# Fitting a minibinder to an ArsR family regulator

The surface our binder covers is an exposed, largely hydrophobic loop, flanked by helices and by strands that mix aromatic, aliphatic and charged side chains. It belongs to an ArsR family transcriptional regulator from Pseudomonadota. Every structure and outcome we discuss is computed, not measured.

Here is the target: MPDYNQHMAGHRRLNILNLLDNALVYTLNEVDVKAQLAALGQNVSTDTLRGDLQWLHEQGLVYAKHEAGIWVTTLTSRGGDVRMGLSEVPGVARPEPK

And here is the starting minibinder, 91 residues long: SDEGSSEDDERLSKEFVKEVLKDNEKKIIKMVKNGITEEEITNLFVKHFEKNRSFYMKEPLPGLGKNGFPELIKQLKIEMDKKLKKIKAKQ

Modelled complex:
């Protein structure tokens, strides 16, 4: 069973929410998200990233839209709750306590 | 057609920008505390909107006409100046 791939996707999705939380206007385009994920050691294809963004959008955690050939994504209020651990969504890793 | 009136563009842009600056107030205060100048803070937001122009012109600002983006940038500069003056006055 490929638990590793599901585990990695869950952490990648949490990282995306955190990157958006730290961004101006809570918004990043996909080039910026991809670059910032790579800086965290999560190098993924554009197709994989877009899959995560679409999945997060379908869960109501982000608002993702394809404009002018690039995806732009904004954190929603619910996505903010999930990244803080105030809510849980299966498929997003829980934030670790500090 | 792309006929948002200049008065509608001004009003919508101002309302949107005020909400953006309210939602980002903690980040703006942090930048001020870190010594980032008013011009640099404003330019960071301007560059953000320019980089994502197509997104903002369709979501969240579907009511702006084709030429409404310059009005958005104008209102950003006006409202950021007001916000930064308020932040400084509360020091």
């Amino acid at each position: 069973m490929p638990d590793y791939n599901q585990h990695m996707a869950g952490h990648r999705r949490l990282n995306i929410l955190n990157l958006l939380d730290n961004a101006l206007v809570y918004t990043l385009n996909e080039v910026d998200v991809k670059a910032q994920l790579a800086a965290l050691g999560q190098n993924v294809s554009t197709d994989t990233l877009r899959g995560d963004l679409q999945w997060l959008h379908e869960q109501g955690l982000v608002y993702a839209k394809h404009e002018a050939g690039i995806w732009v994504t904004t954190l929603t209020s619910r996505g903010g709750d999930v990244r803080m651990g105030l809510s849980e969504v299966p498929g997003v890793a829980r934030p670790e306590p500090k | 057609s792309d006929e948002g009136s200049s008065e509608d563009d001004e009003r919508l842009s101002k309302e949107f920008v005020k909400e953006v600056l309210k939602d980002n107030e903690k980040k703006i205060i942090k930048m001020v505390k870190n010594g980032i100048t008013e011009e640099e803070i404003t330019n960071l937001f301007v560059k953000h909107f320019e980089k994502n122009r197509s997104f903002y012109m369709k979501e969240p600002l579907p009511g702006l006409g084709k030429n409404g983006f310059p009005e958005l940038i104008k209102q950003l500069k006006i409202e950021m100046d007001k916000k930064l003056k308020k932040i400084k006055a509360k020091q």

The binder's first helix meets the loop around target Leu24, Val25 and Tyr26. Its second helix touches that loop too and reaches across to the strands. Each variant makes swaps in the incumbent, our best binder so far, and is compared with it.

## 1. Leu44Phe + Lys58Arg

We begin in helix 2, where Leu44 grazes target Leu24 and Lys58 rests against target Glu67. With Leu44Phe + Lys58Arg, predicted binding suffers badly. No reliable pose emerges. Both replacements are bulkier, so crowding is possible, but we cannot single out either.

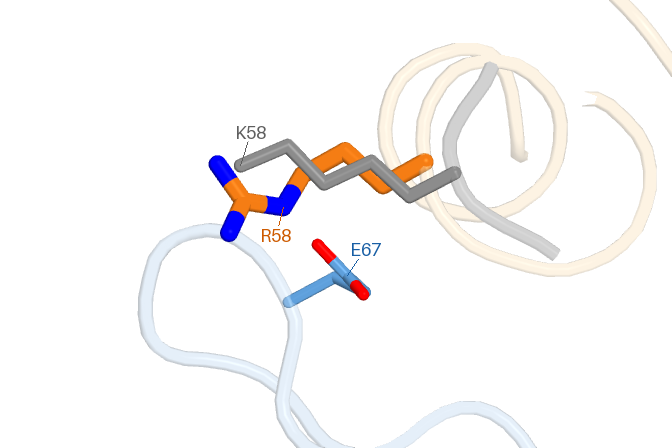
Lys58Arg beside target Glu67, with the old side chain in gray, the new in orange and the target in blue. In every panel, a dashed line is a polar contact in that particular model; only those that persist from model to model count as bonds in the text.

## 2. Val20Met + Asn24Lys

In helix 1, Val20 leans on target Val25, whose backbone hydrogen-bonds to binder Asn24. The Val20Met + Asn24Lys variant should bind far less tightly than the incumbent. Its placement is uncertain; perhaps longer side chains cannot fit so close to the loop.

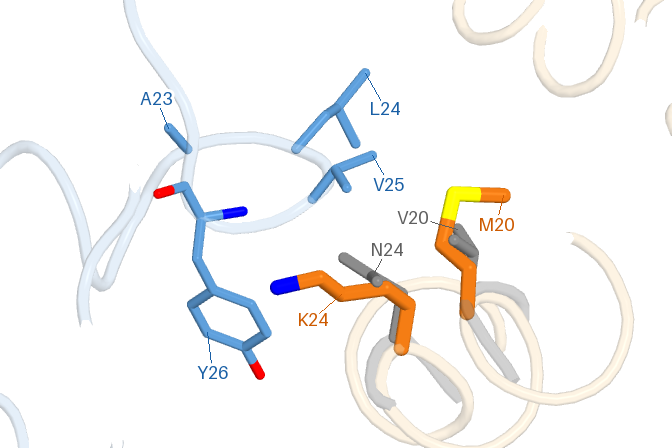
Val20Met + Asn24Lys laid onto the earlier pose, with target Ala23 through Tyr26.

## 3. Phe55Leu + Lys58Arg

Phe55 lies against target Lys65 and Val72, and Lys58 against target Glu67. Phe55Leu + Lys58Arg seems to hurt modelled binding severely, leaving no convincing complex. Losing the ring may matter, though Lys58Arg is common to this setback and the first.

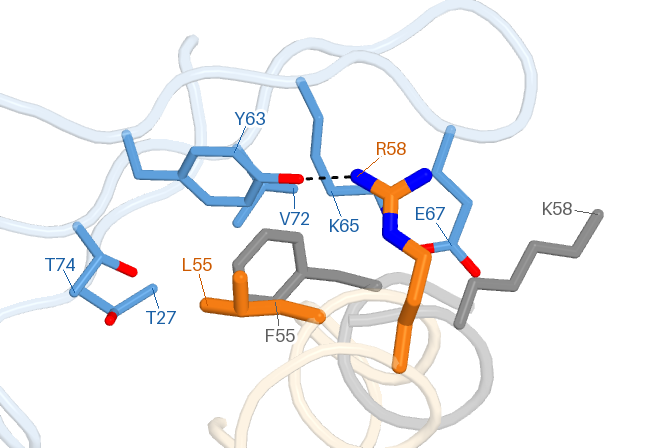
Phe55Leu + Lys58Arg among target Tyr63, Lys65, Glu67 and Val72.

## 4. Lys86Glu

Lys86, in helix 3, makes no lasting contact with the target. When it comes to Lys86Glu, predicted binding gets better, and we have a new incumbent. The glutamate makes no lasting contact either, so the contacts do not explain the gain.

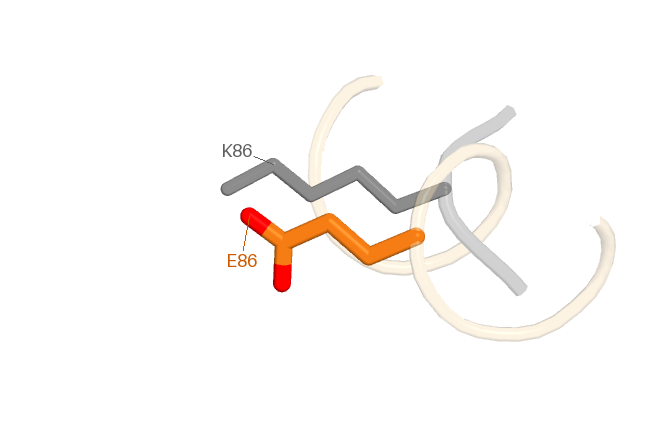
Lys86Glu, with no target residue close enough to draw.

## 5. Leu12Ile

Leu12 sits in helix 1, off the interface. With Leu12Ile, computed binding is essentially unaffected. Isoleucine is similarly hydrophobic and also stays clear of the target, and we keep leucine.

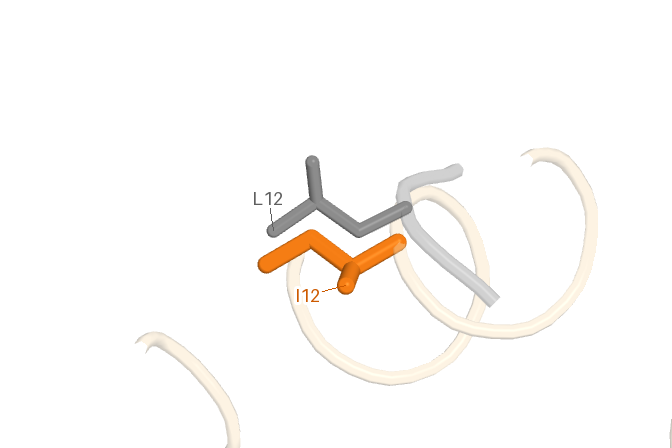
Leu12Ile, with no target residue nearby.

## 6. Phe49Ile + Asn52Val

In helix 2, Phe49 brushes target Val25, and Asn52 brushes target Asn29 and Val72. Phe49Ile + Asn52Val should bind much more weakly than the incumbent. There is no dependable pose to inspect. Both newcomers branch at the beta carbon, which may strain the helix or its packing.

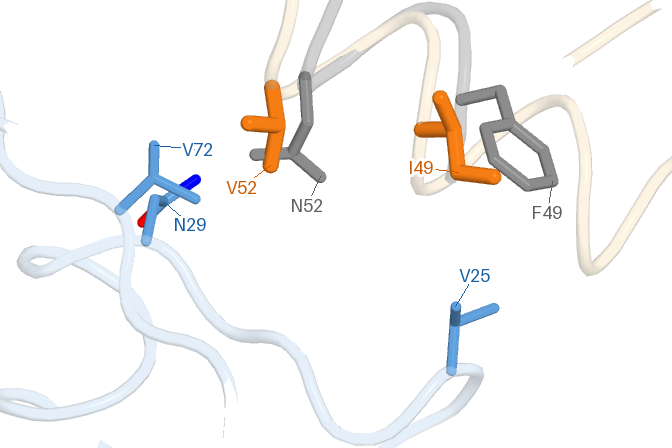
Phe49Ile + Asn52Val with target Val25, Asn29 and Val72.

## 7. Asp2Ser

Asp2 lies in the binder's opening loop, without a steady target partner. Asp2Ser looks neutral in the prediction, and the incumbent stands. Serine finds no partner either, which probably explains the indifference.

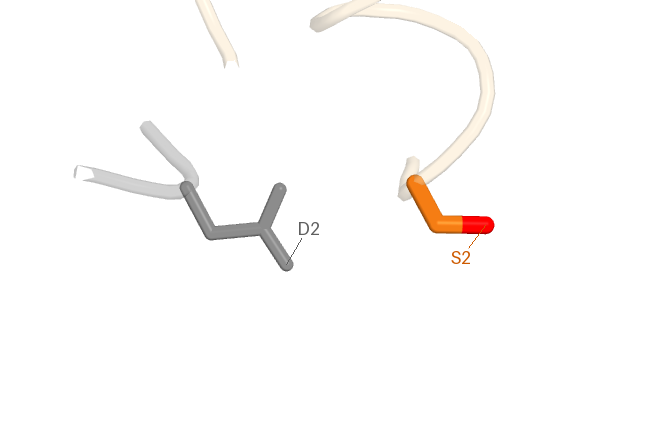
Asp2Ser, with the old binder laid onto the new pose and no target residue nearby.

## 8. Phe55Tyr + Glu59Asn

In the current model, Phe55 presses on target Tyr63 and Val72, and Glu59 hydrogen-bonds to that same tyrosine. With Phe55Tyr + Glu59Asn, predicted binding gets better, and both swaps carry forward.

Tyr55 contacts target Tyr63, Lys65, Glu67 and Val72 and hydrogen-bonds to target Thr74. Asn59 lies against target Tyr63 and hydrogen-bonds to it and to target Glu67. Plausibly the added hydroxyl anchors the ring, while a neutral amide suits an acidic neighbor better than glutamate does. We cannot divide the credit.

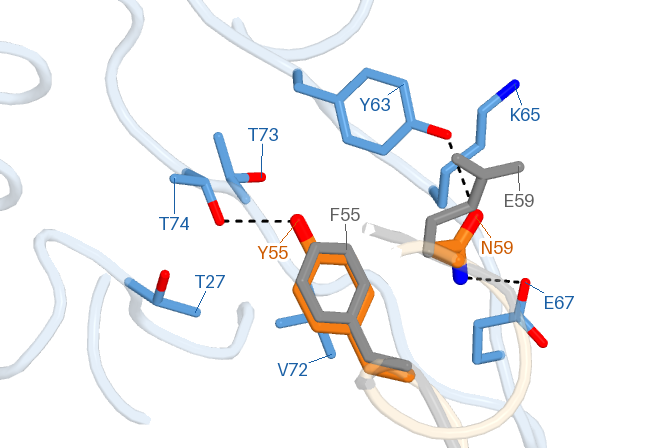
Phe55Tyr + Glu59Asn among target Tyr63, Lys65, Glu67, Val72 and Thr74.

## 9. Leu12Ile

Leu12Ile returns on the updated incumbent, where Leu12 still lies outside the interface. Predicted binding is again about unchanged. Isoleucine picks up no contact, and leucine stays.

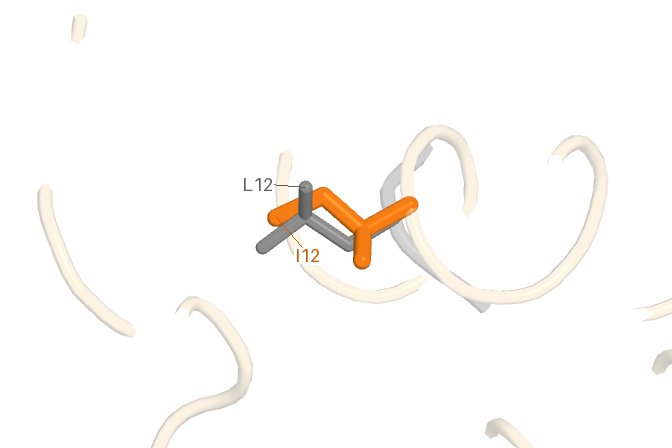
Leu12Ile, with no target residue within drawing range.

## 10. Lys27Phe + Lys51Arg

Lys27, in helix 1, hydrogen-bonds to the backbone of target Asp21 and Ala23 and nestles against target Asn22 and Tyr26. Lys51, in helix 2, forms a salt bridge with target Asp32. Lys27Phe + Lys51Arg should bind far less tightly, and it settles into no trustworthy pose. Arginine keeps its charge, whereas a phenyl ring cannot make those hydrogen bonds, so suspicion falls on position 27, without proof.

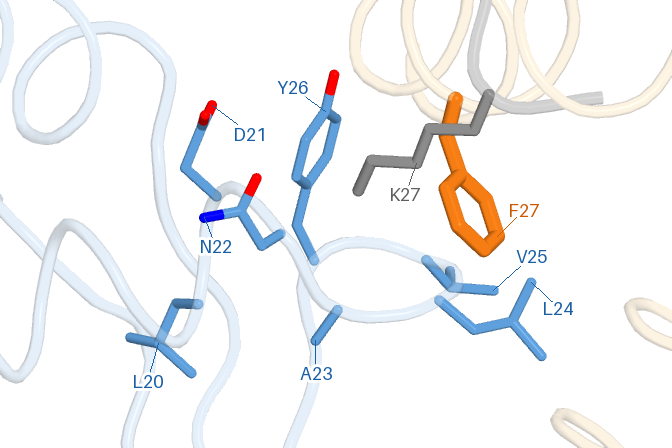
Lys27Phe beside target Leu20 through Tyr26.

## 11. Lys51Asn + Asn59Glu

Lys51 pairs with target Asp32, and Asn59 hydrogen-bonds to target Tyr63 and Glu67. Lys51Asn + Asn59Glu appears to hurt computed binding greatly. The salt bridge and those hydrogen bonds vanish, Glu59 merely skims target Lys65, and binder Lys58 loses touch with target Glu67. Repulsion between the two glutamates may contribute, although neither swap is tested alone.

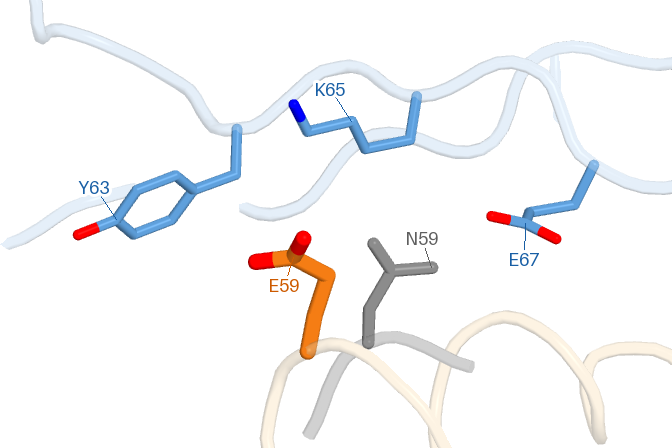
Asn59Glu with target Tyr63, Lys65 and Glu67.

## 12. Leu44Gln

Leu44 only just reaches target Leu24. When it comes to Leu44Gln, predicted binding stays about where it was, and we keep the incumbent. Glutamine makes the same glancing contact, suggesting that this position need not be hydrophobic.

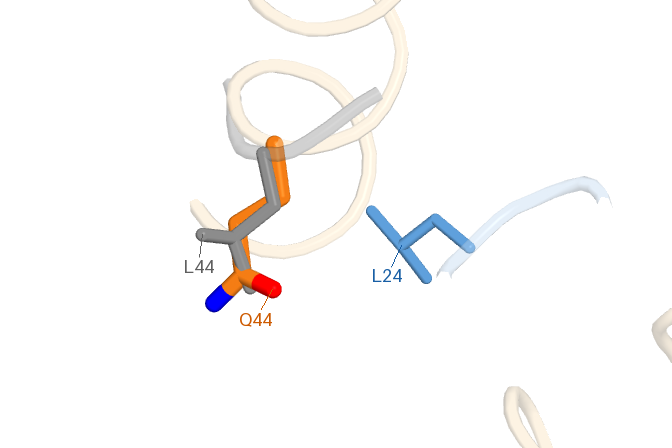
Leu44Gln beside target Leu24.

## 13. Ser54Gln

Ser54, in helix 2, lightly touches target Glu67 and Ala68. With Ser54Gln, modelled binding is much the same, so serine stays. The longer glutamine does settle against target Ala68, but that contact apparently adds little.

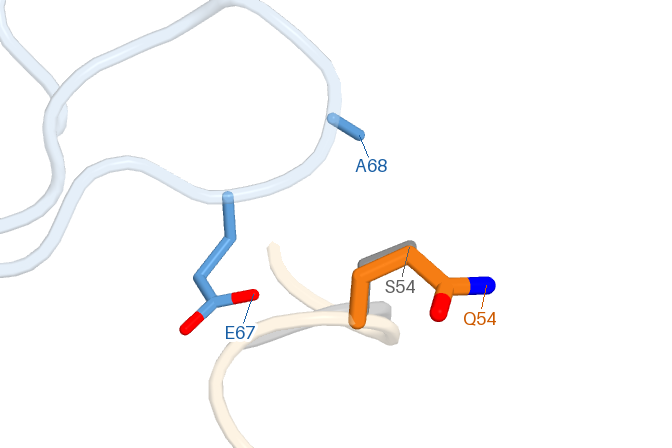
Ser54Gln near target Glu67 and Ala68.

## 14. Pro60Ile

Pro60, late in helix 2, has no persistent target contact. The Pro60Ile variant should bind more tightly, and it becomes the incumbent. Isoleucine reaches target Tyr63, although binder Asn59 loses its hydrogen bond to that residue and binder Tyr55 loses contact with target Glu67. Covering the aromatic ring with a hydrophobic side chain may outweigh those losses, and removing proline may also relax the helix.

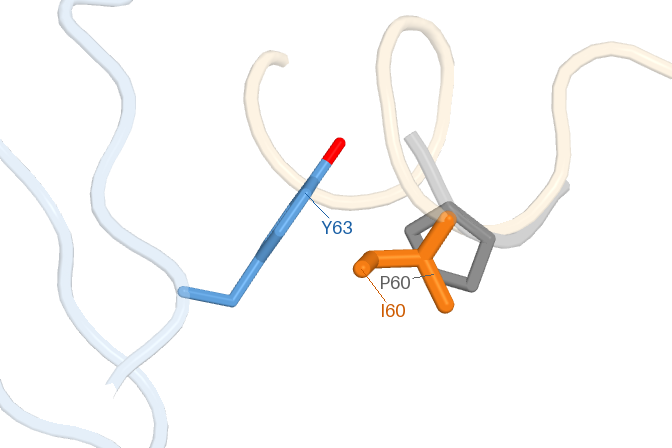
Pro60Ile beside target Tyr63.

## 15. Asn24Asp

Binder Asn24 hydrogen-bonds to the backbone of target Val25. Asn24Asp seems neutral for predicted binding and is not kept. Aspartate preserves the bond, probably because it offers an oxygen at the same reach. Binder His48 and Tyr56 gain contact with target Leu24 and Val25, respectively, without evident benefit.

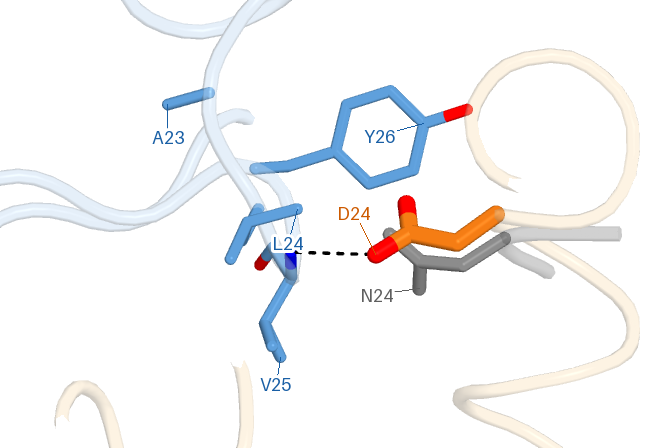
Asn24Asp with target Ala23 through Tyr26.

## 16. Lys51Glu

Lys51Glu reverses the charge that pairs with target Asp32. Predicted binding stays roughly where it was, and lysine remains. Glutamate has no steady target partner, while binder Tyr55 regains contact with target Glu67. The salt bridge looks dispensable, which points toward Asn59Glu as the likelier trouble in variant 11.

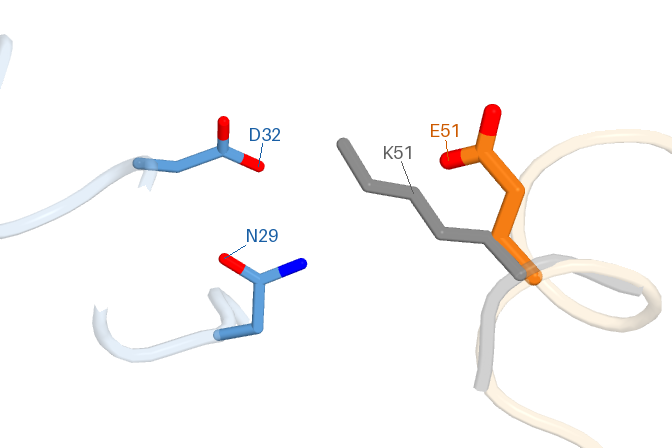
Lys51Glu near target Asn29 and Asp32.

## 17. Asp23Pro

Binder Asp23, in helix 1, uses its backbone to hydrogen-bond to target Tyr26. With Asp23Pro, computed binding suffers heavily. Yet the bond survives, and proline even adds packing against that tyrosine. The contacts do not explain the loss; proline may distort the helix.

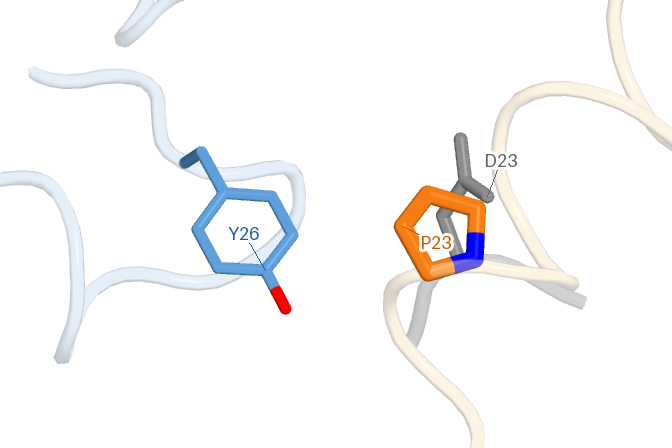
Asp23Pro beside target Tyr26.

## 18. Lys27Ala

Lys27Ala shortens the side chain that bonds to the backbone of target Asp21 and Ala23 and touches target Asn22 and Tyr26. This variant should bind far less tightly than the incumbent. Alanine holds none of those contacts, and renewed packing of binder Tyr55 on target Glu67 does not compensate. This time position 27 is isolated, and lysine's reach and hydrogen-bonding tip seem to be what matters.

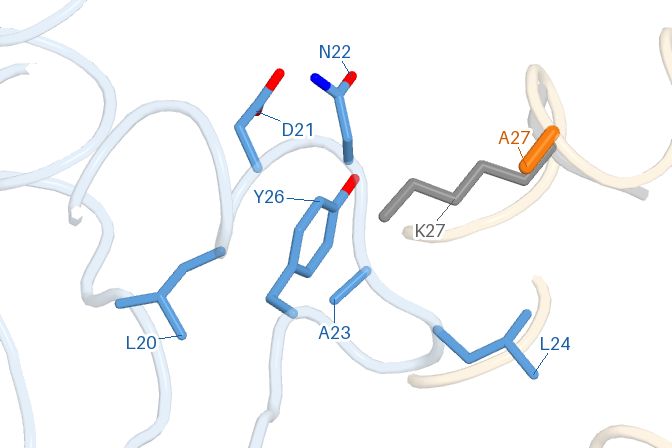
Lys27Ala with target Asp21, Asn22, Ala23 and Tyr26.

## 19. Asn52Ala

Asn52 makes only faint contact with target Asn29 and Val72. Asn52Ala looks neutral for modelled binding, so the incumbent stands. Alanine gives up those contacts at no clear cost, suggesting that variant 6 suffers from introducing valine, replacing Phe49, or both.

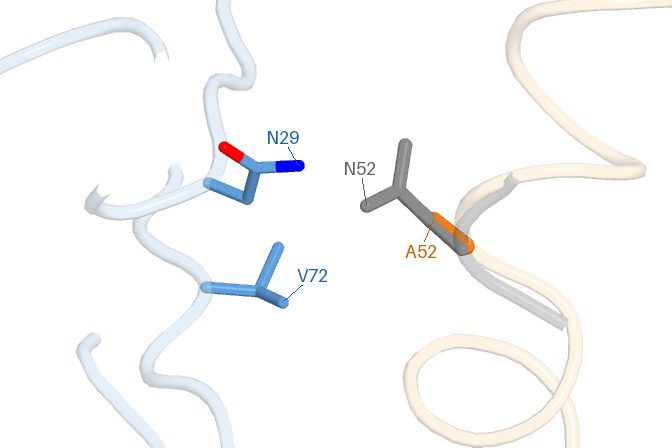
Asn52Ala near target Asn29 and Val72.

## What this target wants

The best design carries Phe55Tyr + Glu59Asn + Pro60Ile + Lys86Glu. It is predicted to bind far better than the start, with a confidently modelled interface.

Here is its sequence: SDEGSSEDDERLSKEFVKEVLKDNEKKIIKMVKNGITEEEITNLFVKHFEKNRSYYMKNILPGLGKNGFPELIKQLKIEMDKKLKEIKAKQ

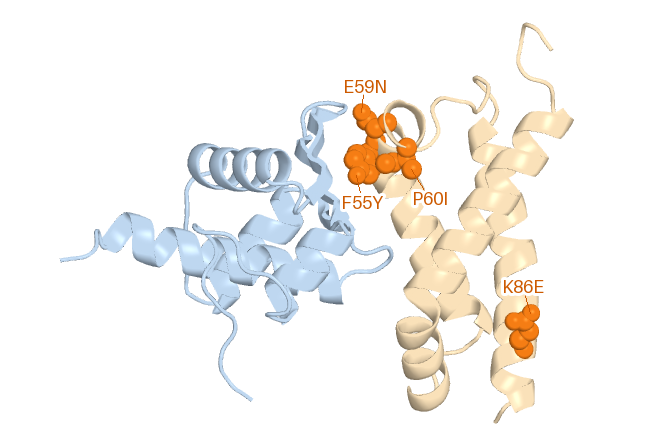
The final complex, with the target in pale blue, the binder in pale orange and changed side chains as orange spheres.

At the target's loop, the predictions favor a close hydrophobic fit, with binder Val20, Phe45, His48 and Phe49 gathered around target Val25. They also favor hydrogen bonds to the target's backbone, from lysine at binder position 27 and a short asparagine or aspartate at 24.

Over the strands, they favor tyrosine at binder position 55 together with asparagine at 59, and a hydrophobic isoleucine at 60, all meeting target Tyr63. Glutamate at binder position 86 helps for reasons we cannot see. Binder positions 2, 12, 44, 51, 52 and 54 tolerate the single swaps tried.

The predictions argue against proline at binder position 23 and against removing Lys27. More tentatively, because the evidence comes from paired swaps, they discourage longer side chains at binder positions 20 and 24, beta-branching at 49 and 52, phenylalanine at 44, leucine at 55, arginine at 58 and a return to glutamate at 59.